The target is the DUF559 domain-containing protein from unclassified Ignavibacteriota, and the binder is a nanobody.

Target sequence: MKFIPYNTELKLRARELRKRLTKAERKIWADFLSSLNIPIKRQKVLDNYIVDFYCSKAKLVIEVDGDSHSTKDGIEYDEHRTAVLESFGLEVIRFTNDEVLFEFNKVQDTIIEKIASKAGIGIEELI
Starting nanobody, the first reference: DVQLQASGGGSVQAGGSLRLSCVASQNILRFNKLGWYRQVPGSQRERVALIFNNRINYAGSVEGRFTISRDNAKNSIYLQMNNLKPEDSAVYYCRAERNTAYWGQGTQVTVSS

Every structure here is modeled and every effect on binding is a computed estimate; none has been tested in the lab. Residues are numbered sequentially along each chain, not by an antibody scheme.

Relative to the reference, would F52W together with R98V be expected to raise or lower binding to the target? F52, in the nanobody's CDR2, packs against the target's F32, S35, L36 and I127. R98, in CDR3, forms a salt bridge with the target's D31 and hydrogen-bonds to the backbone of A30.

Lower it, most likely, and by a wide margin. The model finds no placement of this mutant that can be trusted, so there are no new contacts to read. Valine carries no charge to pair with D31, and tryptophan is bulkier than phenylalanine, but the pair alone can't say which change does the damage. The reference stays as it is.

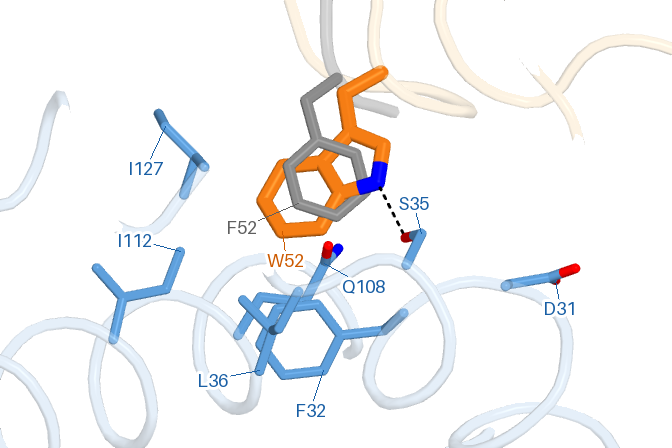
Close-up of F52W, with the old side chain in gray, the new one in orange and target residues, including F32, S35, L36 and I127, in blue. Here and below, any dashes link polar atoms that lie close in one sampled model; the text counts only contacts that most of the models share.

Identify the impact of N53Q on the binding strength of this nanobody. N53 is in CDR2, where its side chain hydrogen-bonds to the backbone of the target's D31 and to Q108, which it also packs against.

Binding strength is predicted to decrease. Q53 keeps the bond to the D31 backbone and touches both D31 and Q108, but the hydrogen bond to Q108 is gone. Glutamine has the same amide group on a longer chain, so the likely problem is length rather than polarity. N53 stays in the reference.

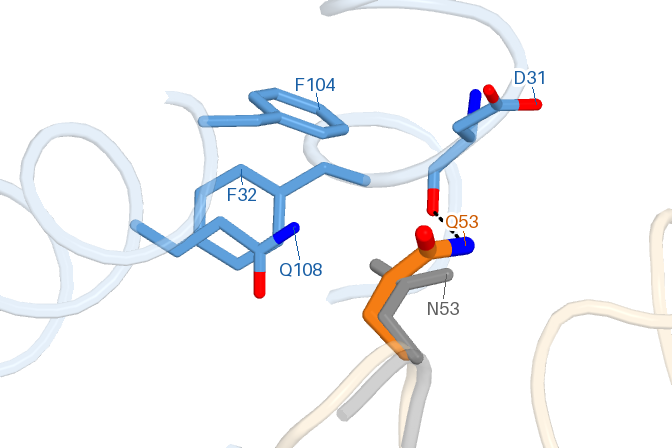
Close-up of N53Q, with the target's D31, F32, F104 and Q108.

Can I order L50S without worrying about losing binding? L50 is a CDR2 residue whose greasy side chain rests on the target's I127.

No, binding likely drops. S50 has no lasting contact with the target. Elsewhere the interface shifts: N32, R55 and N99 pick up hydrogen bonds to the A30 backbone, Q108 and S34, while K33 and N54 lose packing and R98 loses its bond to the A30 backbone. Serine is small and polar, a poor partner for an isoleucine, and the new polar contacts don't seem to make up for that. The reference is unchanged.

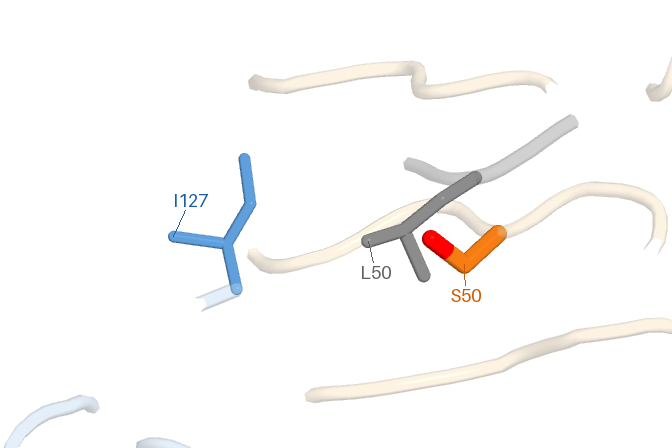
Close-up of L50S beside the target's I127.

Relative to the reference, would R98F plus N99T be expected to raise or lower binding? Both changes are in CDR3. R98 holds D31 by a salt bridge and the A30 backbone by a hydrogen bond; its neighbor N99 only grazes the target's S34.

Lower it, most likely. F98 now packs against A30 but makes no polar contact with D31, and T99 has no stable contact at all. A plausible reason is that an aromatic ring can't replace a positive charge beside an aspartate, though the share owed to N99T is unknown. Neither change is kept.

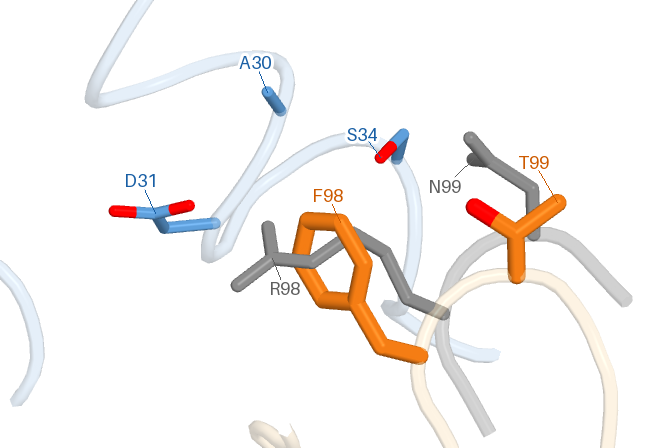
Close-up of R98F and N99T, with the target's A30, D31 and S34.

Identify the impact of L50F with Y58R on binding strength. L50 packs on the target's I127, and Y58, at the far end of CDR2, comes only marginally near E124.

Binding strength is predicted to decrease. F50 still packs on I127, and R58 is no closer to E124 than the tyrosine is. The listed contacts therefore don't explain the loss, and the two changes can't be separated here. The reference keeps L50 and Y58.

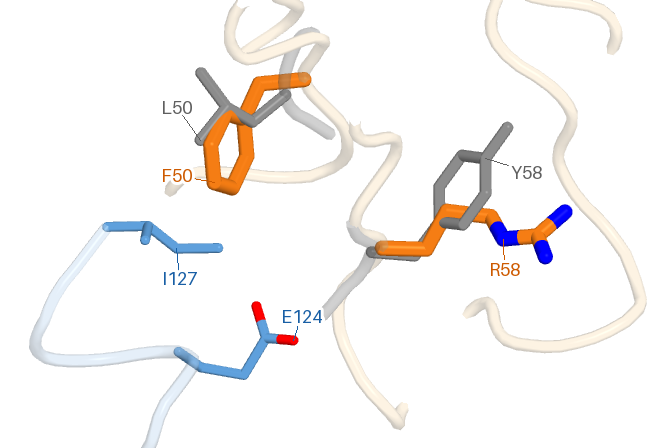
Close-up of L50F and Y58R, with the target's E124 and I127.

Can I order F52W, this time as the only change, without worrying about losing binding? The phenylalanine it replaces touches F32, S35, L36 and I127 on the target.

No, a large drop in binding is predicted. Again the model can't settle on a dependable placement. Since R98 is untouched in this mutant, the tryptophan is enough by itself to cause a severe predicted loss. Its greater size may not suit the space that phenylalanine fills. F52 remains.

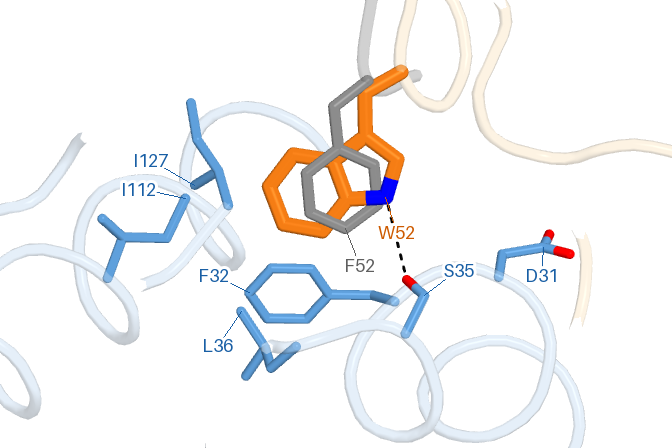
Close-up of F52W as a single change, with target residues including F32, S35, L36 and I127.

Relative to the reference, would F52L combined with R98W be expected to raise or lower binding? The first change trims the side chain that sits among F32, S35, L36 and I127; the second replaces the arginine that pairs with D31 and bonds to the A30 backbone.

Lower it, most likely, and severely. No reliable arrangement of the complex emerges, so the new contacts of L52 and W98 are unknown. The mutant removes both an aromatic ring and a positive charge, and this result doesn't divide the blame. The reference carries on.

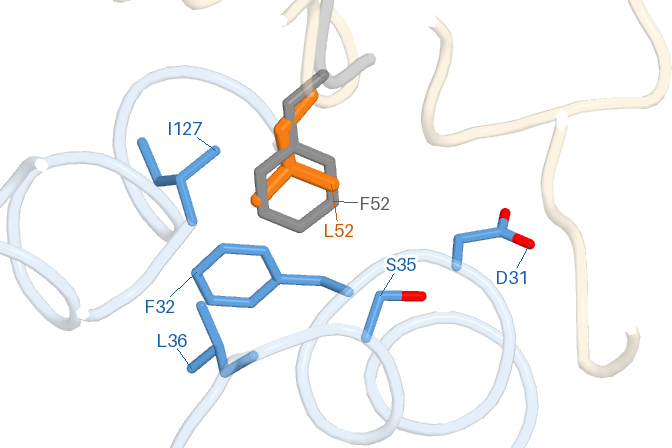
Close-up of F52L, with the target's D31, F32, S35, L36 and I127.

Identify the impact of L50E with R98K on binding strength. L50 lies against the target's I127, while R98 has its salt bridge to D31 and its bond to the A30 backbone.

Binding strength is predicted to decrease sharply, with no pose worth trusting. R98K preserves the positive charge, whereas L50E puts a negative charge where a greasy side chain meets an isoleucine. That makes L50E the likelier source of trouble, but the pair doesn't prove it. Both changes are dropped.

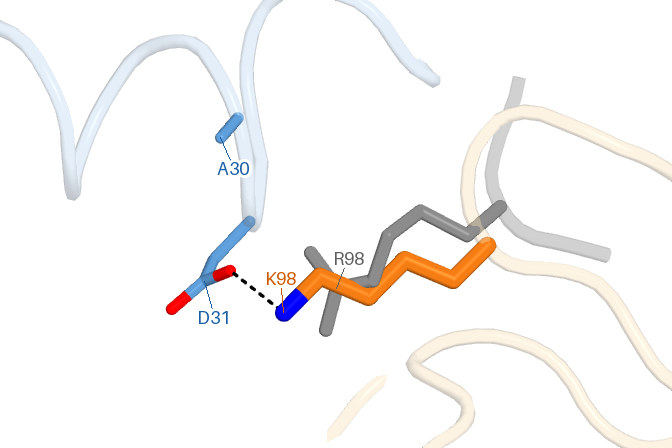
Close-up of R98K, with the target's A30 and D31.

Can I order N32D without worrying about losing binding? N32, in CDR1, hydrogen-bonds to the backbone of the target's D31 and to S35.

No, binding likely drops, and by a lot. D32 keeps the bond to S35 but loses the one to the D31 backbone; nearby, K33 gains a hydrogen bond to the target's N37. Asparagine and aspartate are nearly the same size, so charge is the likely culprit: the change sets a negative side chain close to the target's own D31. N32 stays.

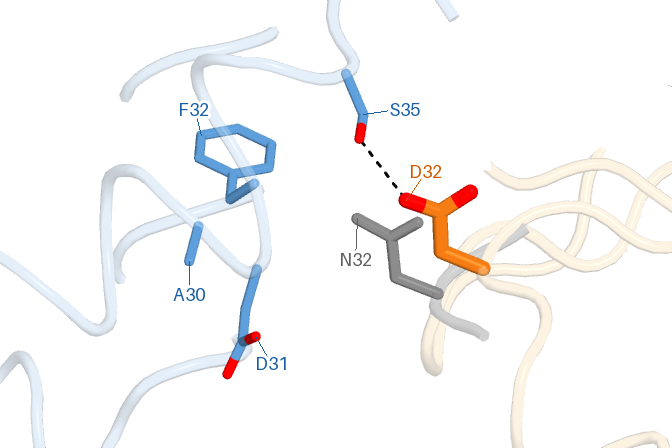
Close-up of N32D, with the target's A30, D31, F32 and S35.

Relative to the reference, would Y58Q be expected to raise or lower binding? Y58 is a CDR2 residue at the edge of the interface, with only a faint approach to E124.

Neither; it would likely leave binding about unchanged. Q58 has the same faint approach to E124. A side chain with so little contact has little to lose, which probably explains the flat result. With no gain predicted, the reference keeps its tyrosine.

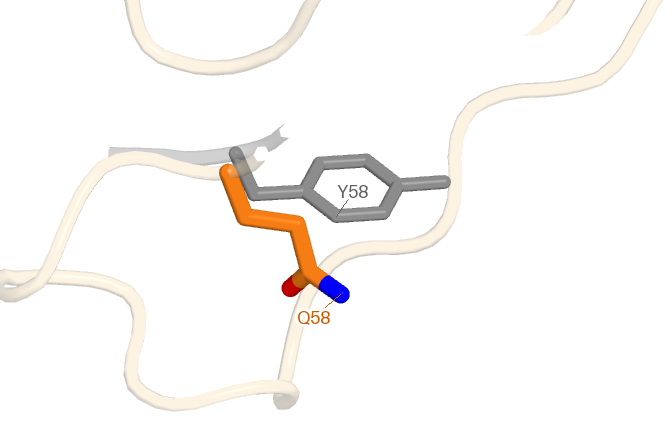
Close-up of Y58Q, with no target residue near enough to be drawn.

Identify the impact of F52L alone on binding strength. The reference phenylalanine packs on F32, S35, L36 and I127.

Binding strength is predicted to decrease greatly. This time there is a pose to examine: L52 still packs on F32 and I127 but no longer on S35 or L36. Leucine is greasy but smaller and not aromatic, so it probably covers too little of the surface. The reference is still the starting nanobody.

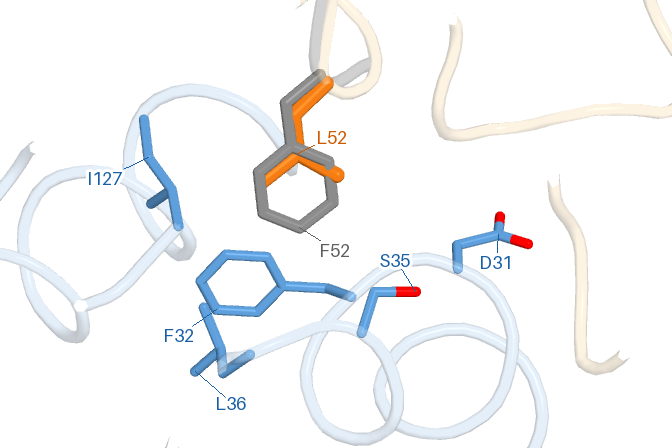
Close-up of F52L as a single change, with the target's D31, F32, S35, L36 and I127.

Can I order Y58H together with R98Y without worrying about losing binding? Y58 scarcely reaches E124. R98 makes the salt bridge to D31 and the bond to the A30 backbone.

Yes, binding should improve, according to the prediction. H58 is as peripheral as the tyrosine was. Y98 packs on A30 and D31 and hydrogen-bonds to D31, so the ring gives contact while the hydroxyl keeps a polar link. Even so, a salt bridge is lost, and the contacts don't clearly explain the gain or assign it to one change. Both are carried forward, and this mutant becomes the reference.

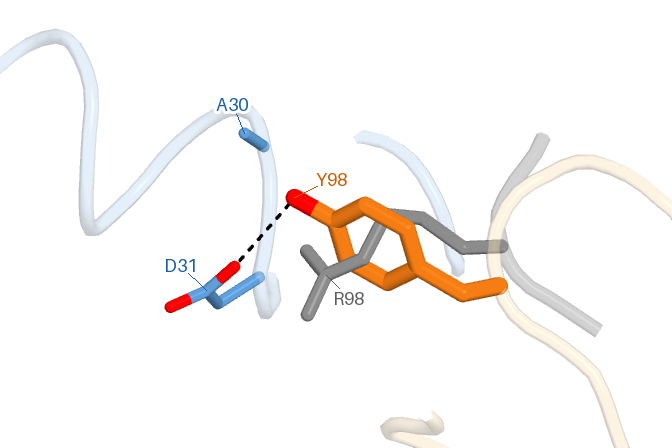
Close-up of R98Y, with the target's A30 and D31.

Relative to this new reference, would Y98K be expected to raise or lower binding? Y98 packs on the target's A30 and D31 and hydrogen-bonds to D31.

Raise it, most likely. K98 gives up A30 but packs on D31 and forms a salt bridge with it. Opposite charges offer a reasonable explanation for the gain over tyrosine. They can't be the whole story at this position, since the original arginine also had a salt bridge to D31. K98 joins H58 in the reference.

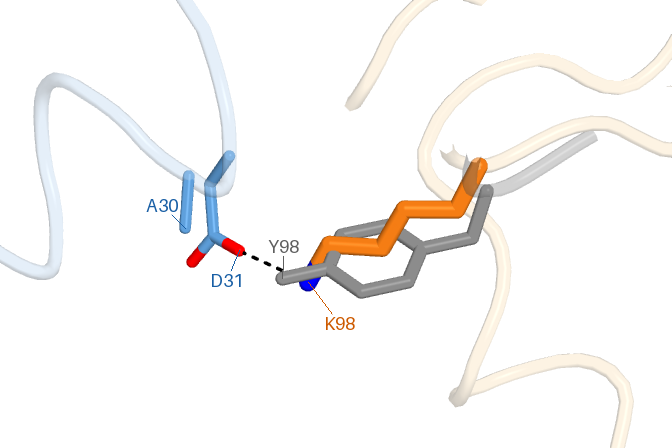
Close-up of Y98K, with the target's A30 and D31.

Identify the impact of F52Q on binding strength. In the updated reference, F52 still packs on F32, S35, L36 and I127.

Binding strength is predicted to decrease severely, and the model offers no trustworthy pose. Glutamine is polar and has no ring, so it is likely a poor match for a patch containing F32, L36 and I127. F52 stays.

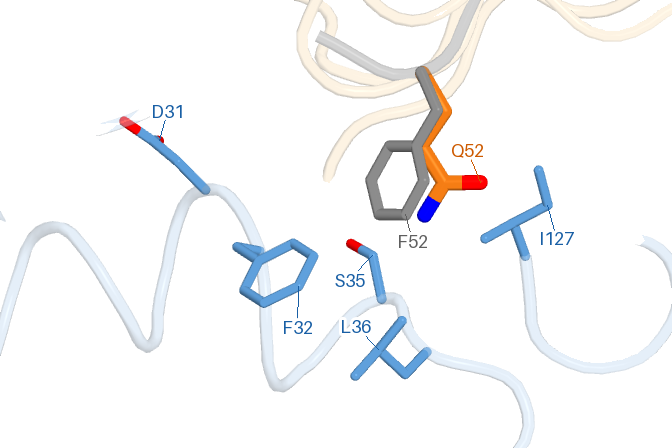
Close-up of F52Q, laid onto the earlier design's pose, with the target's D31, F32, S35, L36 and I127.

Can I order F52L in this reference, with H58 and K98 in place, without worrying about losing binding? The phenylalanine has the same four target partners as before.

No, binding likely drops. L52 packs on F32 and I127 and again leaves S35 and L36 uncovered. The loss is plain, though not rated as large as in the starting nanobody. The smaller side chain remains the simplest explanation, and F52 is retained.

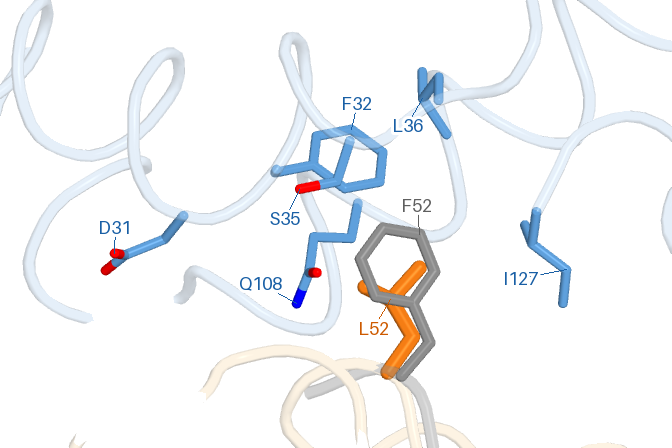
Close-up of F52L in the updated reference, with target residues including F32, S35, L36 and I127.

Relative to the reference, would N54H be expected to raise or lower binding? N54, in CDR2, hydrogen-bonds to the target's N105 and packs against it.

Raise it, most likely. H54 keeps the N105 contacts, adds a hydrogen bond to D109, and packs on Q108 and D109 as well. Histidine is larger than asparagine yet still polar, which may let it engage more of this helix. The change is carried forward, so the reference now has H54, H58 and K98.

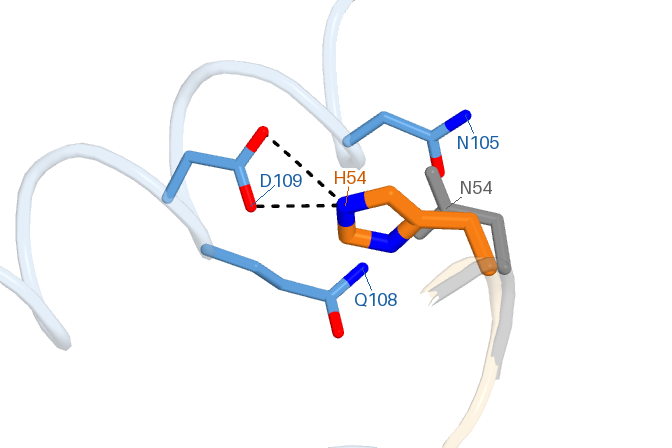
Close-up of N54H, with the target's N105, Q108 and D109.

Identify the impact of R55H on binding strength. R55, next to H54 in CDR2, forms a salt bridge with the target's D109 and packs on I112.

Binding strength is predicted to decrease. H55 still packs on I112 and hydrogen-bonds to D109, but the salt bridge is gone. Histidine is mostly uncharged at neutral pH, so a weaker attraction to the aspartate is the likely cause. R55 stays.

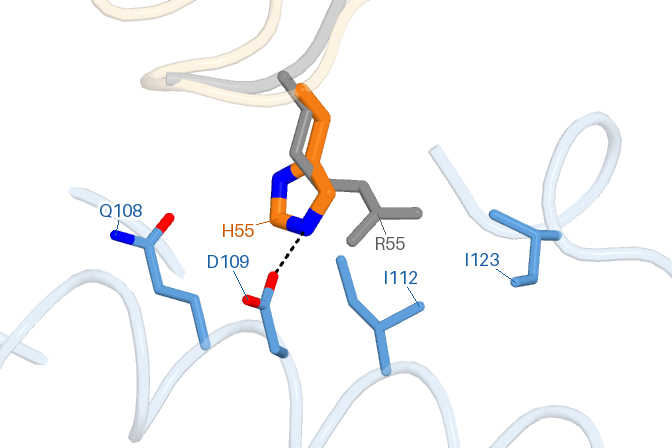
Close-up of R55H, with the target's Q108, D109, I112 and I123.

Can I order R55V with K98P without worrying about losing binding? R55 pairs with D109 and packs on I112, while K98 pairs with D31.

No, binding likely drops. V55 lies only loosely near D109, I112 and I127, and P98 just skims S35. Neither replacement has a charge, so both salt bridges disappear, a likely reason for the loss, though the two effects can't be separated. The reference is not replaced.

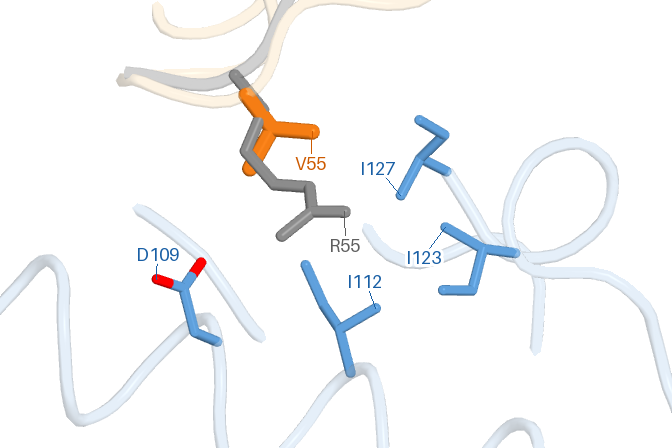
Close-up of R55V, with the target's D109, I112, I123 and I127.

The best design overall is therefore the reference with N54H, Y58H and R98K relative to the starting nanobody. It is predicted to bind far more strongly than the start, and its modeled interface is confident.

Final sequence: DVQLQASGGGSVQAGGSLRLSCVASQNILRFNKLGWYRQVPGSQRERVALIFNHRINHAGSVEGRFTISRDNAKNSIYLQMNNLKPEDSAVYYCRAEKNTAYWGQGTQVTVSS

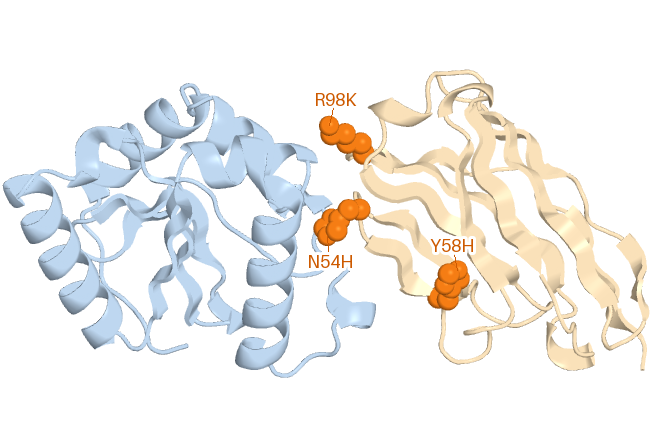
The whole final complex, with the target in pale blue, the nanobody in pale orange and the side chains that differ from the start as orange spheres.

What does this target want from a binder? The predictions favor a greasy center flanked by polar and positively charged contacts. At 52, phenylalanine suits the patch formed by F32, S35, L36 and I127; tryptophan, leucine and glutamine are all predicted to do worse. At 50, leucine against I127 is favored over serine, while the cases against phenylalanine and glutamate are less certain because each came with another change.

Around that center, side chains need the correct length and charge. Asparagine is favored at 53 over the longer glutamine, and at 32 over the negatively charged aspartate. Histidine at 54 is favored for its reach across N105, Q108 and D109. Arginine at 55 suits D109, and losing its charge is best avoided.

At 98, lysine facing D31 is favored over tyrosine. Its advantage over the original arginine is not isolated, because Y58H arrived along the way, and the doubts about phenylalanine, valine, tryptophan and proline there all come from paired changes. Position 58 seems tolerant: glutamine changes little, and histidine's own contribution is unknown. In short, the predictions favor keeping the aromatic anchor, placing positive charge opposite D31 and D109, and keeping negative charge away from D31.